The target was a 4-oxalocrotonate tautomerase-like domain-containing protein from Burkholderiaceae.

Target sequence: MPTLEVYLPQGHADDRKASLIQGLTQATVDAIGAPAESVRILLSELPATNIGLGGKLTPAGLPVIIAILIAGRTDAQKEALIAALSETSVAVLDVPLQATRVIIKDIPNTSFGLGGQTARALGR

Starting antibody Fv, numbered sequentially along each chain: VH: QVQLVQSGAEVKKPGASVKVSCKASGYTLTIRIINWVRQAPRQGLEWMGMIDRYIGVTRYAQKFKDRVTMTRDTSTSTVYMELSSLRSEDTAVYYCARLSPPGLSTLLASYWGQGTLVTVSS VL: DIVMTQTPLSLSVTPGQPASISCRSSESLEHPDYEPGVYWYLHKPGQPPQLLIYLVSNRFSGVPDRFSGSGSGTDFTLKISRVEAEDVGVYYCMQQLGTRYTFGGGTKVEIK

Predicted structure:
């Protein structure tokens, strides 16, 4: 059930974005054991006029990945996920590791809705 | 206990190719990008290129672009560096390494392979 | 490719005295979001290179505090406050832009 919100600068070719989605999906599968079909990725491309750092507009400050997980993964799994998503971003986007940002948000299974029901109500 | 273990020393003639392997062992599945660096006798360190073990993306230093090929075998956690059209000046120790800052796993002993001596002589 | 010019080529140091090694890049390595990708390695005979300093000034785990890095723009420095016998070897600066790397020419440090 992982949902990844991925923020990129504009300008990457479609095939690079496809490679990123494939790579981030596989990284999530391997790091936390989620089924590949359950990994949802939303790419948002931002123009430089929509990116701020230190109070100034800049093309810098991306990629940023927000990984929304149903709570229950171990600290080791979260470490593995941060590393795997960061390394995938380095390889696909040709950025140094220090440019990457990964934020994990744990949510209760009562805060994830599928088909109008909570994940808890669905036995998840 | 992270290790990068390389194949053994090789002796080659000019014009031949050499293929050096680098196997990640221990708890290293999160180490994705492997760099290749060489050092010729009495020379400095020289970056040759990188490969991502997972998705196979490669980038090569301009000097080596026409002669180097890096590949991987995901089933054995092994990467390979092949250098073709060898010359005597390619005699060097070849290292595989992680060069970027340590990730969340900071195992001190594990970021460089032991090196592989390749000797090119007629 | 970015060129890293490292000076001096060699140092001969009395034990306990300081040492300083300079590295200059052919282009500015500054980035608005993160510290410059500048690294320092020590290469001892018969061993793989050992990371000392990453991202200009951060000591790698287990590296003694007598090693310090500094710099900005195109000019970067490694300092050893008191050179010890185990510090003998060849020191390299390394730059990173994206996924590409370049080493300096090296500085051999010896004890007098």
């Amino acid at each position: 059930m992982p949902t990844l919100e991925v923020y990129l600068p504009q300008g990457h070719a479609d095939d690079r974005k496809a490679s990123l989605i494939q790579g981030l999906t596989q990284a999530t599968v391997d790091a936390i054991g989620a089924p590949a079909e359950s990994v949802r990725i939303l790419l948002s491309e931002l123009p430089a006029t929509n990116i701020g750092l230190g109070g100034k507009l800049t093309p810098a400050g991306l990629p940023v990945i927000i990984a929304i997980l149903i709570a229950g993964r171990t600290d080791a799994q979260k470490e593995a996920l941060i590393a795997a998503l960061s390394e995938t971003s380095v390889a696909v986007l040709d950025v140094p590791l220090q440019a990457t940002r990964v934020i994990i948000k744990d949510i209760p299974n009562t805060s994830f809705g599928l088909g109008g029901q909570t994940a808890r109500a669905l036995g998840r | 206990q992270v290790q990068l273990v390389q194949s053994g020393a090789e002796v080659k003639k000019p014009g031949a190719s050499v293929k050096v392997s680098c196997k990640a062992s221990g708890y290293t599945l999160t180490i994705r990008i492997i760099n290749w660096v060489r050092q010729a006798p009495r020379q400095g360190l020289e970056w040759m290129g990188m490969i991502d073990r997972y998705i196979g993306v490669t980038r090569y230093a301009q000097k080596f672009k026409d002669r180097v090929t890096m590949t991987r075998d995901t089933s054995t956690s092994t990467v390979y560096m092949e250098l073709s059209s060898l010359r005597s000046e390619d005699t060097a120790v070849y290292y595989c390494a992680r060069l970027s800052p340590p990730g969340l796993s900071t195992l001190l002993a594990s970021y460089w392979g032991q090196g592989t001596l390749v000797t090119v002589s007629s | 490719d970015i060129v890293m010019t490292q000076t001096p080529l060699s140092l001969s140091v009395t034990p306990g005295q300081p040492a300083s090694i300079s590295c200059r890049s052919s282009e500015s390595l500054e980035h608005p979001d993160y510290e410059p990708g500048v690294y320092w390695y020590l290469h001892k005979p018969g061993q793989p290179p050992q990371l000392l300093i990453y991202l200009v000034s951060n000591r790698f785990s287990g590296v003694p505090d007598r090693f310090s890095g500094s710099g900005s723009g195109t000019d970067f420095t490694l300092k050893i406050s008191r050179v010890e016998a185990e510090d003998v070897g060849v020191y390299y600066c390394m730059q990173q832009l994206g996924t590409r790397y370049t080493f300096g020419g090296g500085t051999k440090v010896e004890i007098k």

Every structure and effect described here came from computational prediction, not measurement.

## Candidate 1

With heavy I33V and R98F, predicted binding was far worse than that of the starting design, the first template. Heavy I33 had rested against target V90 and A91, while heavy R98 formed a salt bridge with target E87. Phenylalanine cannot supply that charge, a plausible cost, but the candidate could not be placed reliably.

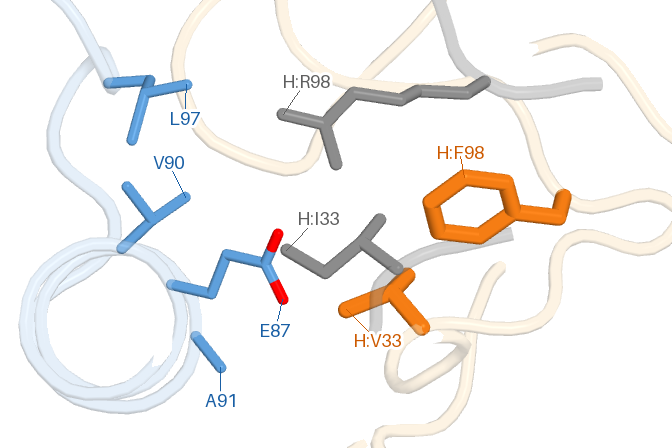
Heavy I33V and R98F near target E87, V90 and A91, with old side chains gray, new ones orange and target residues blue. The close-ups each come from a single predicted structure, whose polar contacts are dashed; the text goes by what most predictions agree on, which may be fewer bonds.

## Candidate 2

Heavy Y54N and light G37S were expected to weaken binding. The smaller asparagine kept a hydrogen bond to target D30 but lost the ring's packing. The serine hydrogen-bonded to target Q98, yet other light-chain contacts with target P96 and Q98 disappeared, suggesting a poor trade.

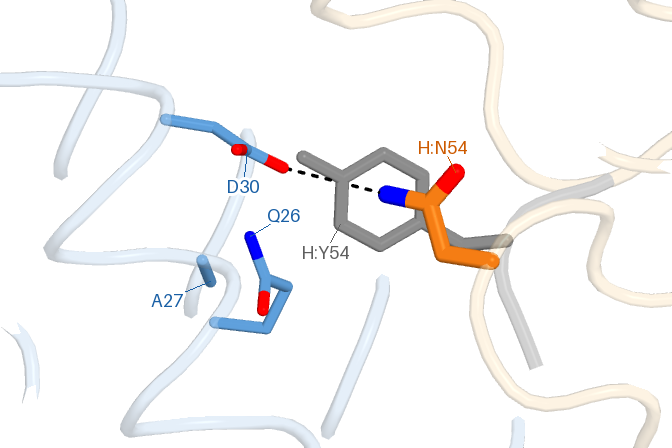
Heavy Y54N beside target Q26, A27 and D30.

## Candidate 3

Where heavy Y54N was paired with light T99S, modelled affinity climbed, and this became the template. Light S99 shed packing but kept its hydrogen bonds to target D94, while heavy N54 only grazed the target. Heavy R32 exchanged its contacts with target T88 for a salt bridge to target D30, and heavy M50 reached target A91. Those shifts may explain the gain.

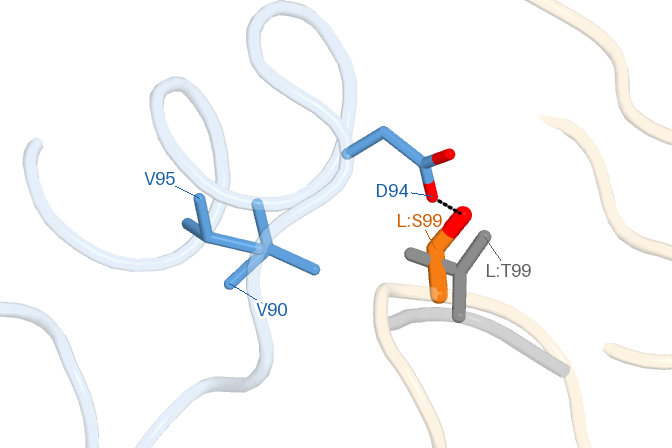
Light T99S beside target V90, D94 and V95.

## Candidate 4

Once the binder acquired heavy R32H and light S99D, the predicted complex was far less stable. No dependable structure emerged. Mostly neutral histidine would probably forfeit the salt bridge to target D30, while aspartate would put a negative charge beside acidic target D94.

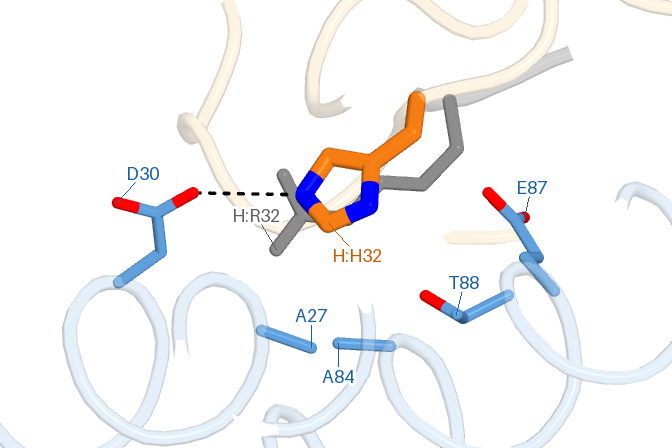
Heavy R32H among target A27, D30, A84 and E87.

## Candidate 5

Here heavy N54Y and T106E kept computed binding steady, and the template stayed. The restored tyrosine, like the asparagine, merely brushed target D30, and heavy position 106 had no lasting contact in either form.

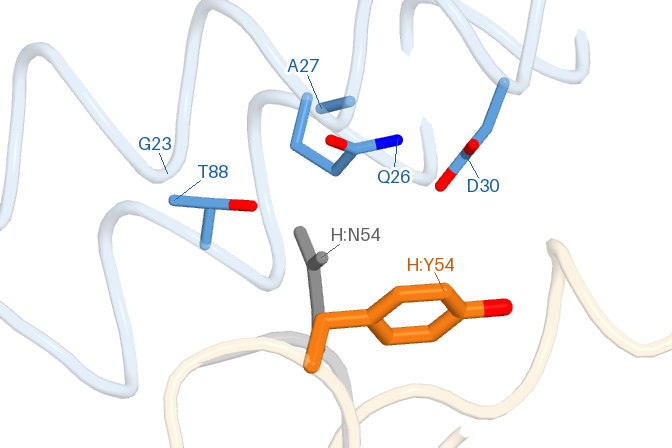
Heavy N54Y near target Q26, A27 and D30.

## Candidate 6

After light E35N and L55H, predicted binding was worse than the template's. Both positions kept their contacts with target Q98, a backbone hydrogen bond and packing respectively. Light Q96 came away from target P96, but the contacts offered little other explanation.

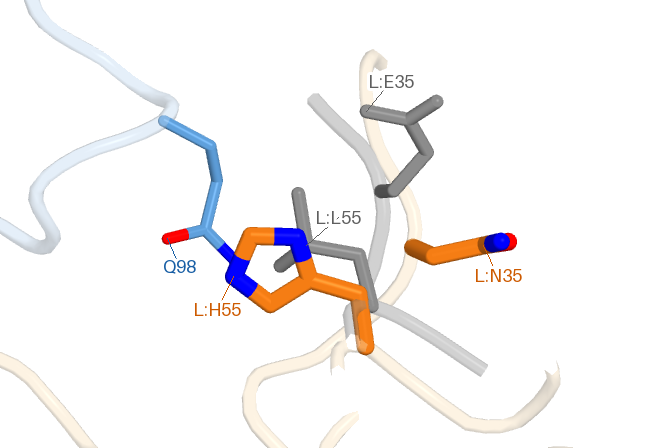
Light L55H and E35N around target Q98.

## Candidate 7

Heavy I55V and P101R were expected to make binding neither stronger nor weaker, and were not kept. The valine skimmed target S19, Q22, G23 and V92, and the arginine, like the proline, hardly reached target L97. Some light-chain contacts vanished without an evident net cost.

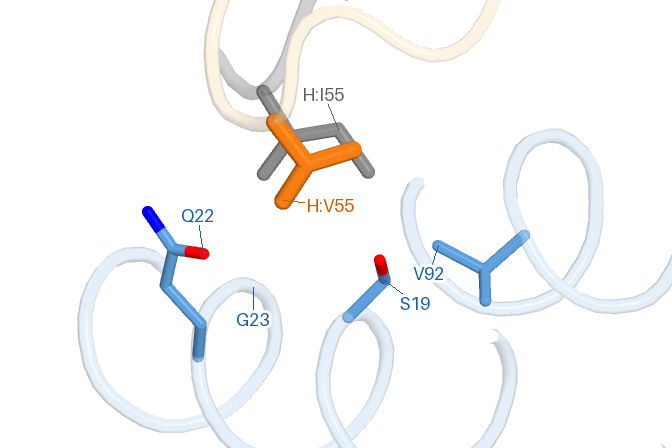
Heavy I55V near target S19, Q22, G23 and V92.

## Candidate 8

Where light P36H and Q96L were made, modelled affinity fell sharply. Light Q96 had leaned on target P96, and light P36 had grazed target Q98. Removing a rigid proline might have reshaped its loop, but without a trustworthy structure the cause remained open.

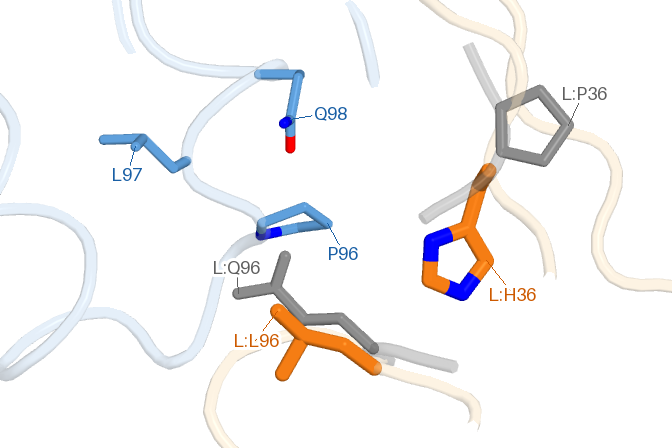
Light Q96L and P36H near target P96, L97 and Q98.

## Candidate 9

With light Y39S and Q96Y, the complex was predicted to be less stable. The serine lost a faint contact with target Q98, and the new tyrosine lay against that residue instead of target P96. Fresh packing elsewhere apparently did not make up for the rearrangement.

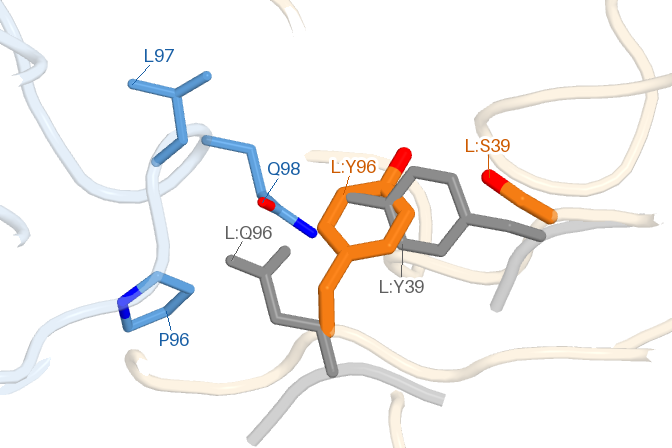
Light Q96Y and Y39S near target P96, L97 and Q98.

## Candidate 10

Here heavy D52E and I55V raised computed binding, and both entered the template. The longer glutamate still met target A91, while the valine settled against target S19, replacing isoleucine's glancing contacts. Valine had brought no gain in candidate 7, so the glutamate or the pairing may have mattered, but neither substitution was tested alone.

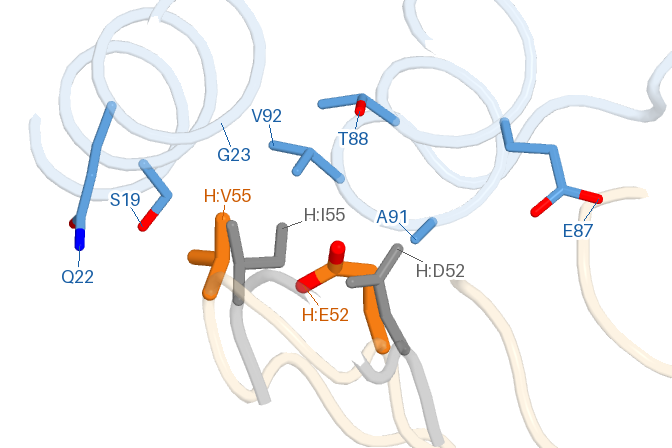
Heavy I55V and D52E near target S19, G23, A91 and V92.

## Candidate 11

Following heavy T30S and V55Y, predicted binding was far worse than the template's. The serine gained packing against target A80 and A84, and the tyrosine left target S19 for Q22 and G23. Meanwhile, heavy I33 lost a backbone hydrogen bond to target E87. The bulky ring may have displaced the binder, though the contacts did not explain so large a drop.

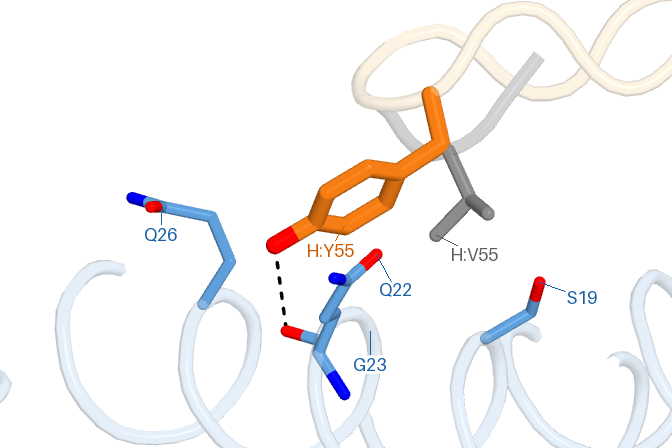
Heavy V55Y beside target S19, Q22, G23 and Q26.

## Candidate 12

Light S99T and Y101V were expected to leave binding about the same, and the template stood. Threonine added packing against target V90 and A91 and retained the hydrogen bonds to target D94, suggesting that either small hydroxyl side chain suited the site. Light position 101 had no consistent contact before or after.

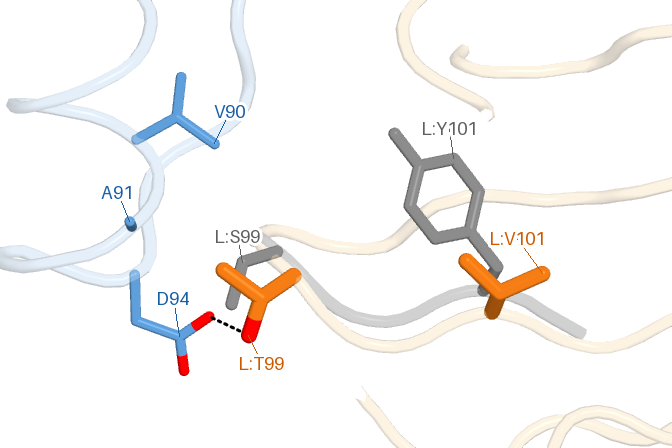
Light S99T and Y101V with target V90, A91 and D94.

## Candidate 13

Where light H31Y and E35N were made, modelled affinity was preserved, and neither was adopted. Histidine had just reached target A60, whereas tyrosine hydrogen-bonded to its backbone and also covered target P96, Q98 and A99. Light N35 kept the backbone bond to target Q98. Losses elsewhere, including light D33's hold on target G61, may have offset the gains.

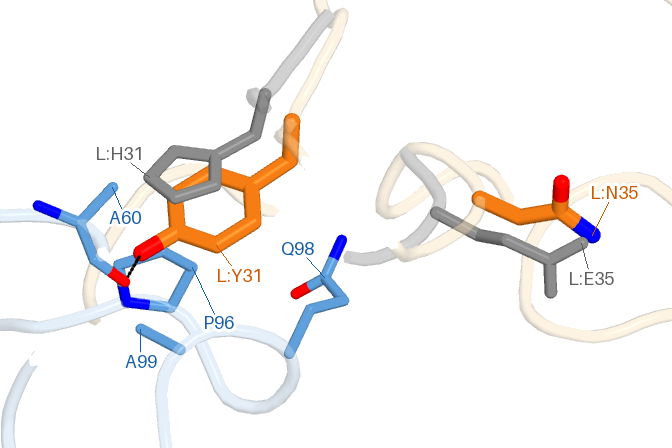
Light H31Y and E35N near target A60, P96, Q98 and A99, with the old binder overlaid on the new pose.

## Candidate 14

With heavy I31L and light Y39F, the predicted complex was as stable as before, leaving the template unchanged. Both were conservative substitutions at the fringe: leucine brushed target E87 as isoleucine had, and phenylalanine gave up only a marginal contact with target Q98.

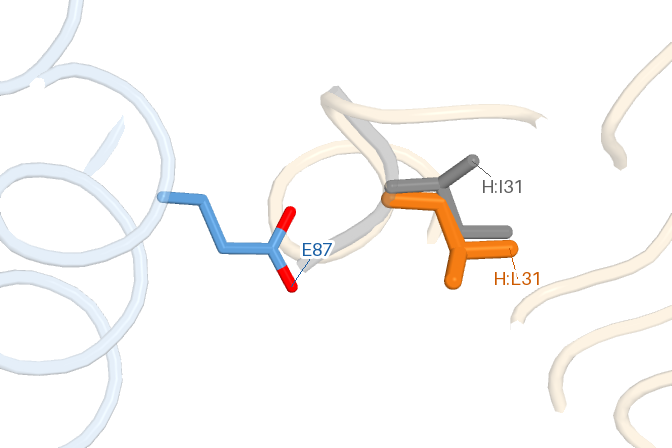
Heavy I31L beside target E87.

## Candidate 15

Here heavy L29S and light L97D raised computed binding, giving a new template. The serine stayed against target D30, and the aspartate came just within reach of target D94. Polar side chains may have suited these edges better than leucine. The benefit could also have been indirect, since heavy P102 gained packing with target A83 and L97, and heavy S105 hydrogen-bonded to target E79.

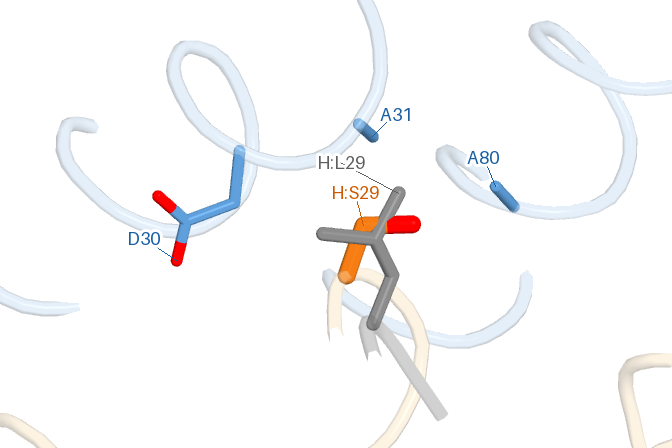
Heavy L29S near target D30, A31 and A80.

## Candidate 16

After heavy S29Y and P102N, predicted binding was on par with the template's, and neither was retained. The tyrosine stayed on target D30 and extended to A80, while the asparagine held target L97 but lost A83. Gains and losses seemed to balance.

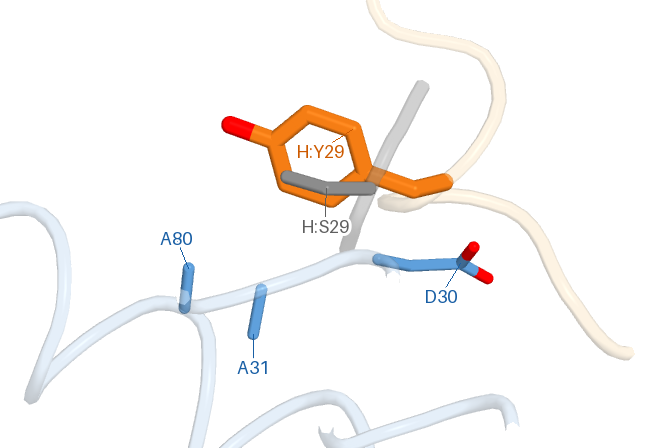
Heavy S29Y near target D30, A31 and A80.

## Candidate 17

Heavy I33F and R98H were expected to make binding much weaker. Phenylalanine kept isoleucine's contacts with target E87, V90 and A91, but histidine lost the salt bridge to E87. As in candidate 1, this pointed to the arginine, although heavy I33 changed both times.

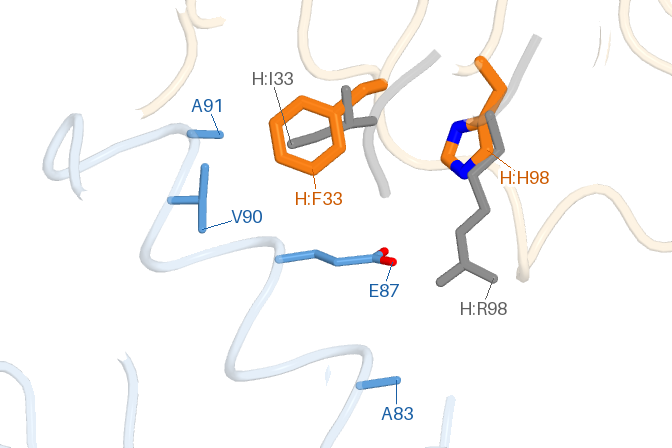
Heavy I33F and R98H near target A83, E87, V90 and A91.

## The resulting design

Candidate 15 was the best overall, with predicted binding far better than at the start. It carried heavy L29S, D52E, Y54N and I55V, plus light L97D and T99S.

Final sequence: VH: QVQLVQSGAEVKKPGASVKVSCKASGYTSTIRIINWVRQAPRQGLEWMGMIERNVGVTRYAQKFKDRVTMTRDTSTSTVYMELSSLRSEDTAVYYCARLSPPGLSTLLASYWGQGTLVTVSS VL: DIVMTQTPLSLSVTPGQPASISCRSSESLEHPDYEPGVYWYLHKPGQPPQLLIYLVSNRFSGVPDRFSGSGSGTDFTLKISRVEAEDVGVYYCMQQDGSRYTFGGGTKVEIK

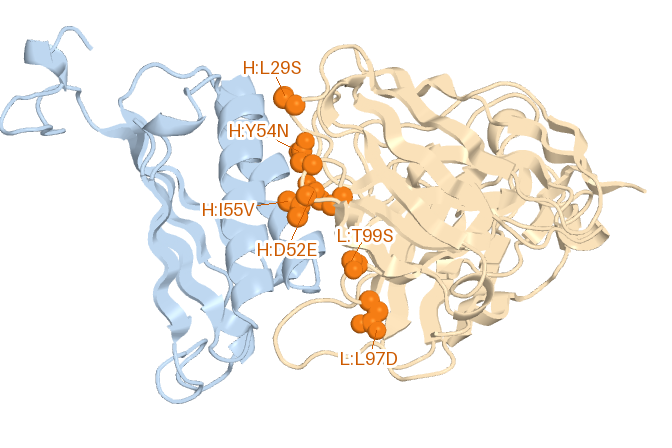
The final complex, with the target pale blue, the binder pale orange and substituted side chains as orange spheres.

The predictions favored arginines facing the target's acids: heavy R32 at D30, heavy R98 at E87 and the never-varied heavy R59 at D94. Alongside them, hydrophobic heavy I33 and M50 covered the helical patch at target V90 and A91, where heavy E52 also packed. The preferred design had compact side chains at heavy 29, 54 and 55, although tyrosine was tolerated at 29 and 54.

On the light chain, the predictions favored serine or threonine at 99 for hydrogen bonding to target D94, with light Y34, L55 and the backbone at 35 holding the region around target Q98. They disfavored pairs that removed heavy R32 or R98, put an acid at light 99, placed tyrosine at heavy 55, or replaced light G37, L55 or Q96. Extra contacts alone were a poor guide, and the modelled gains came from candidates that preserved the central salt bridges and the packing around them.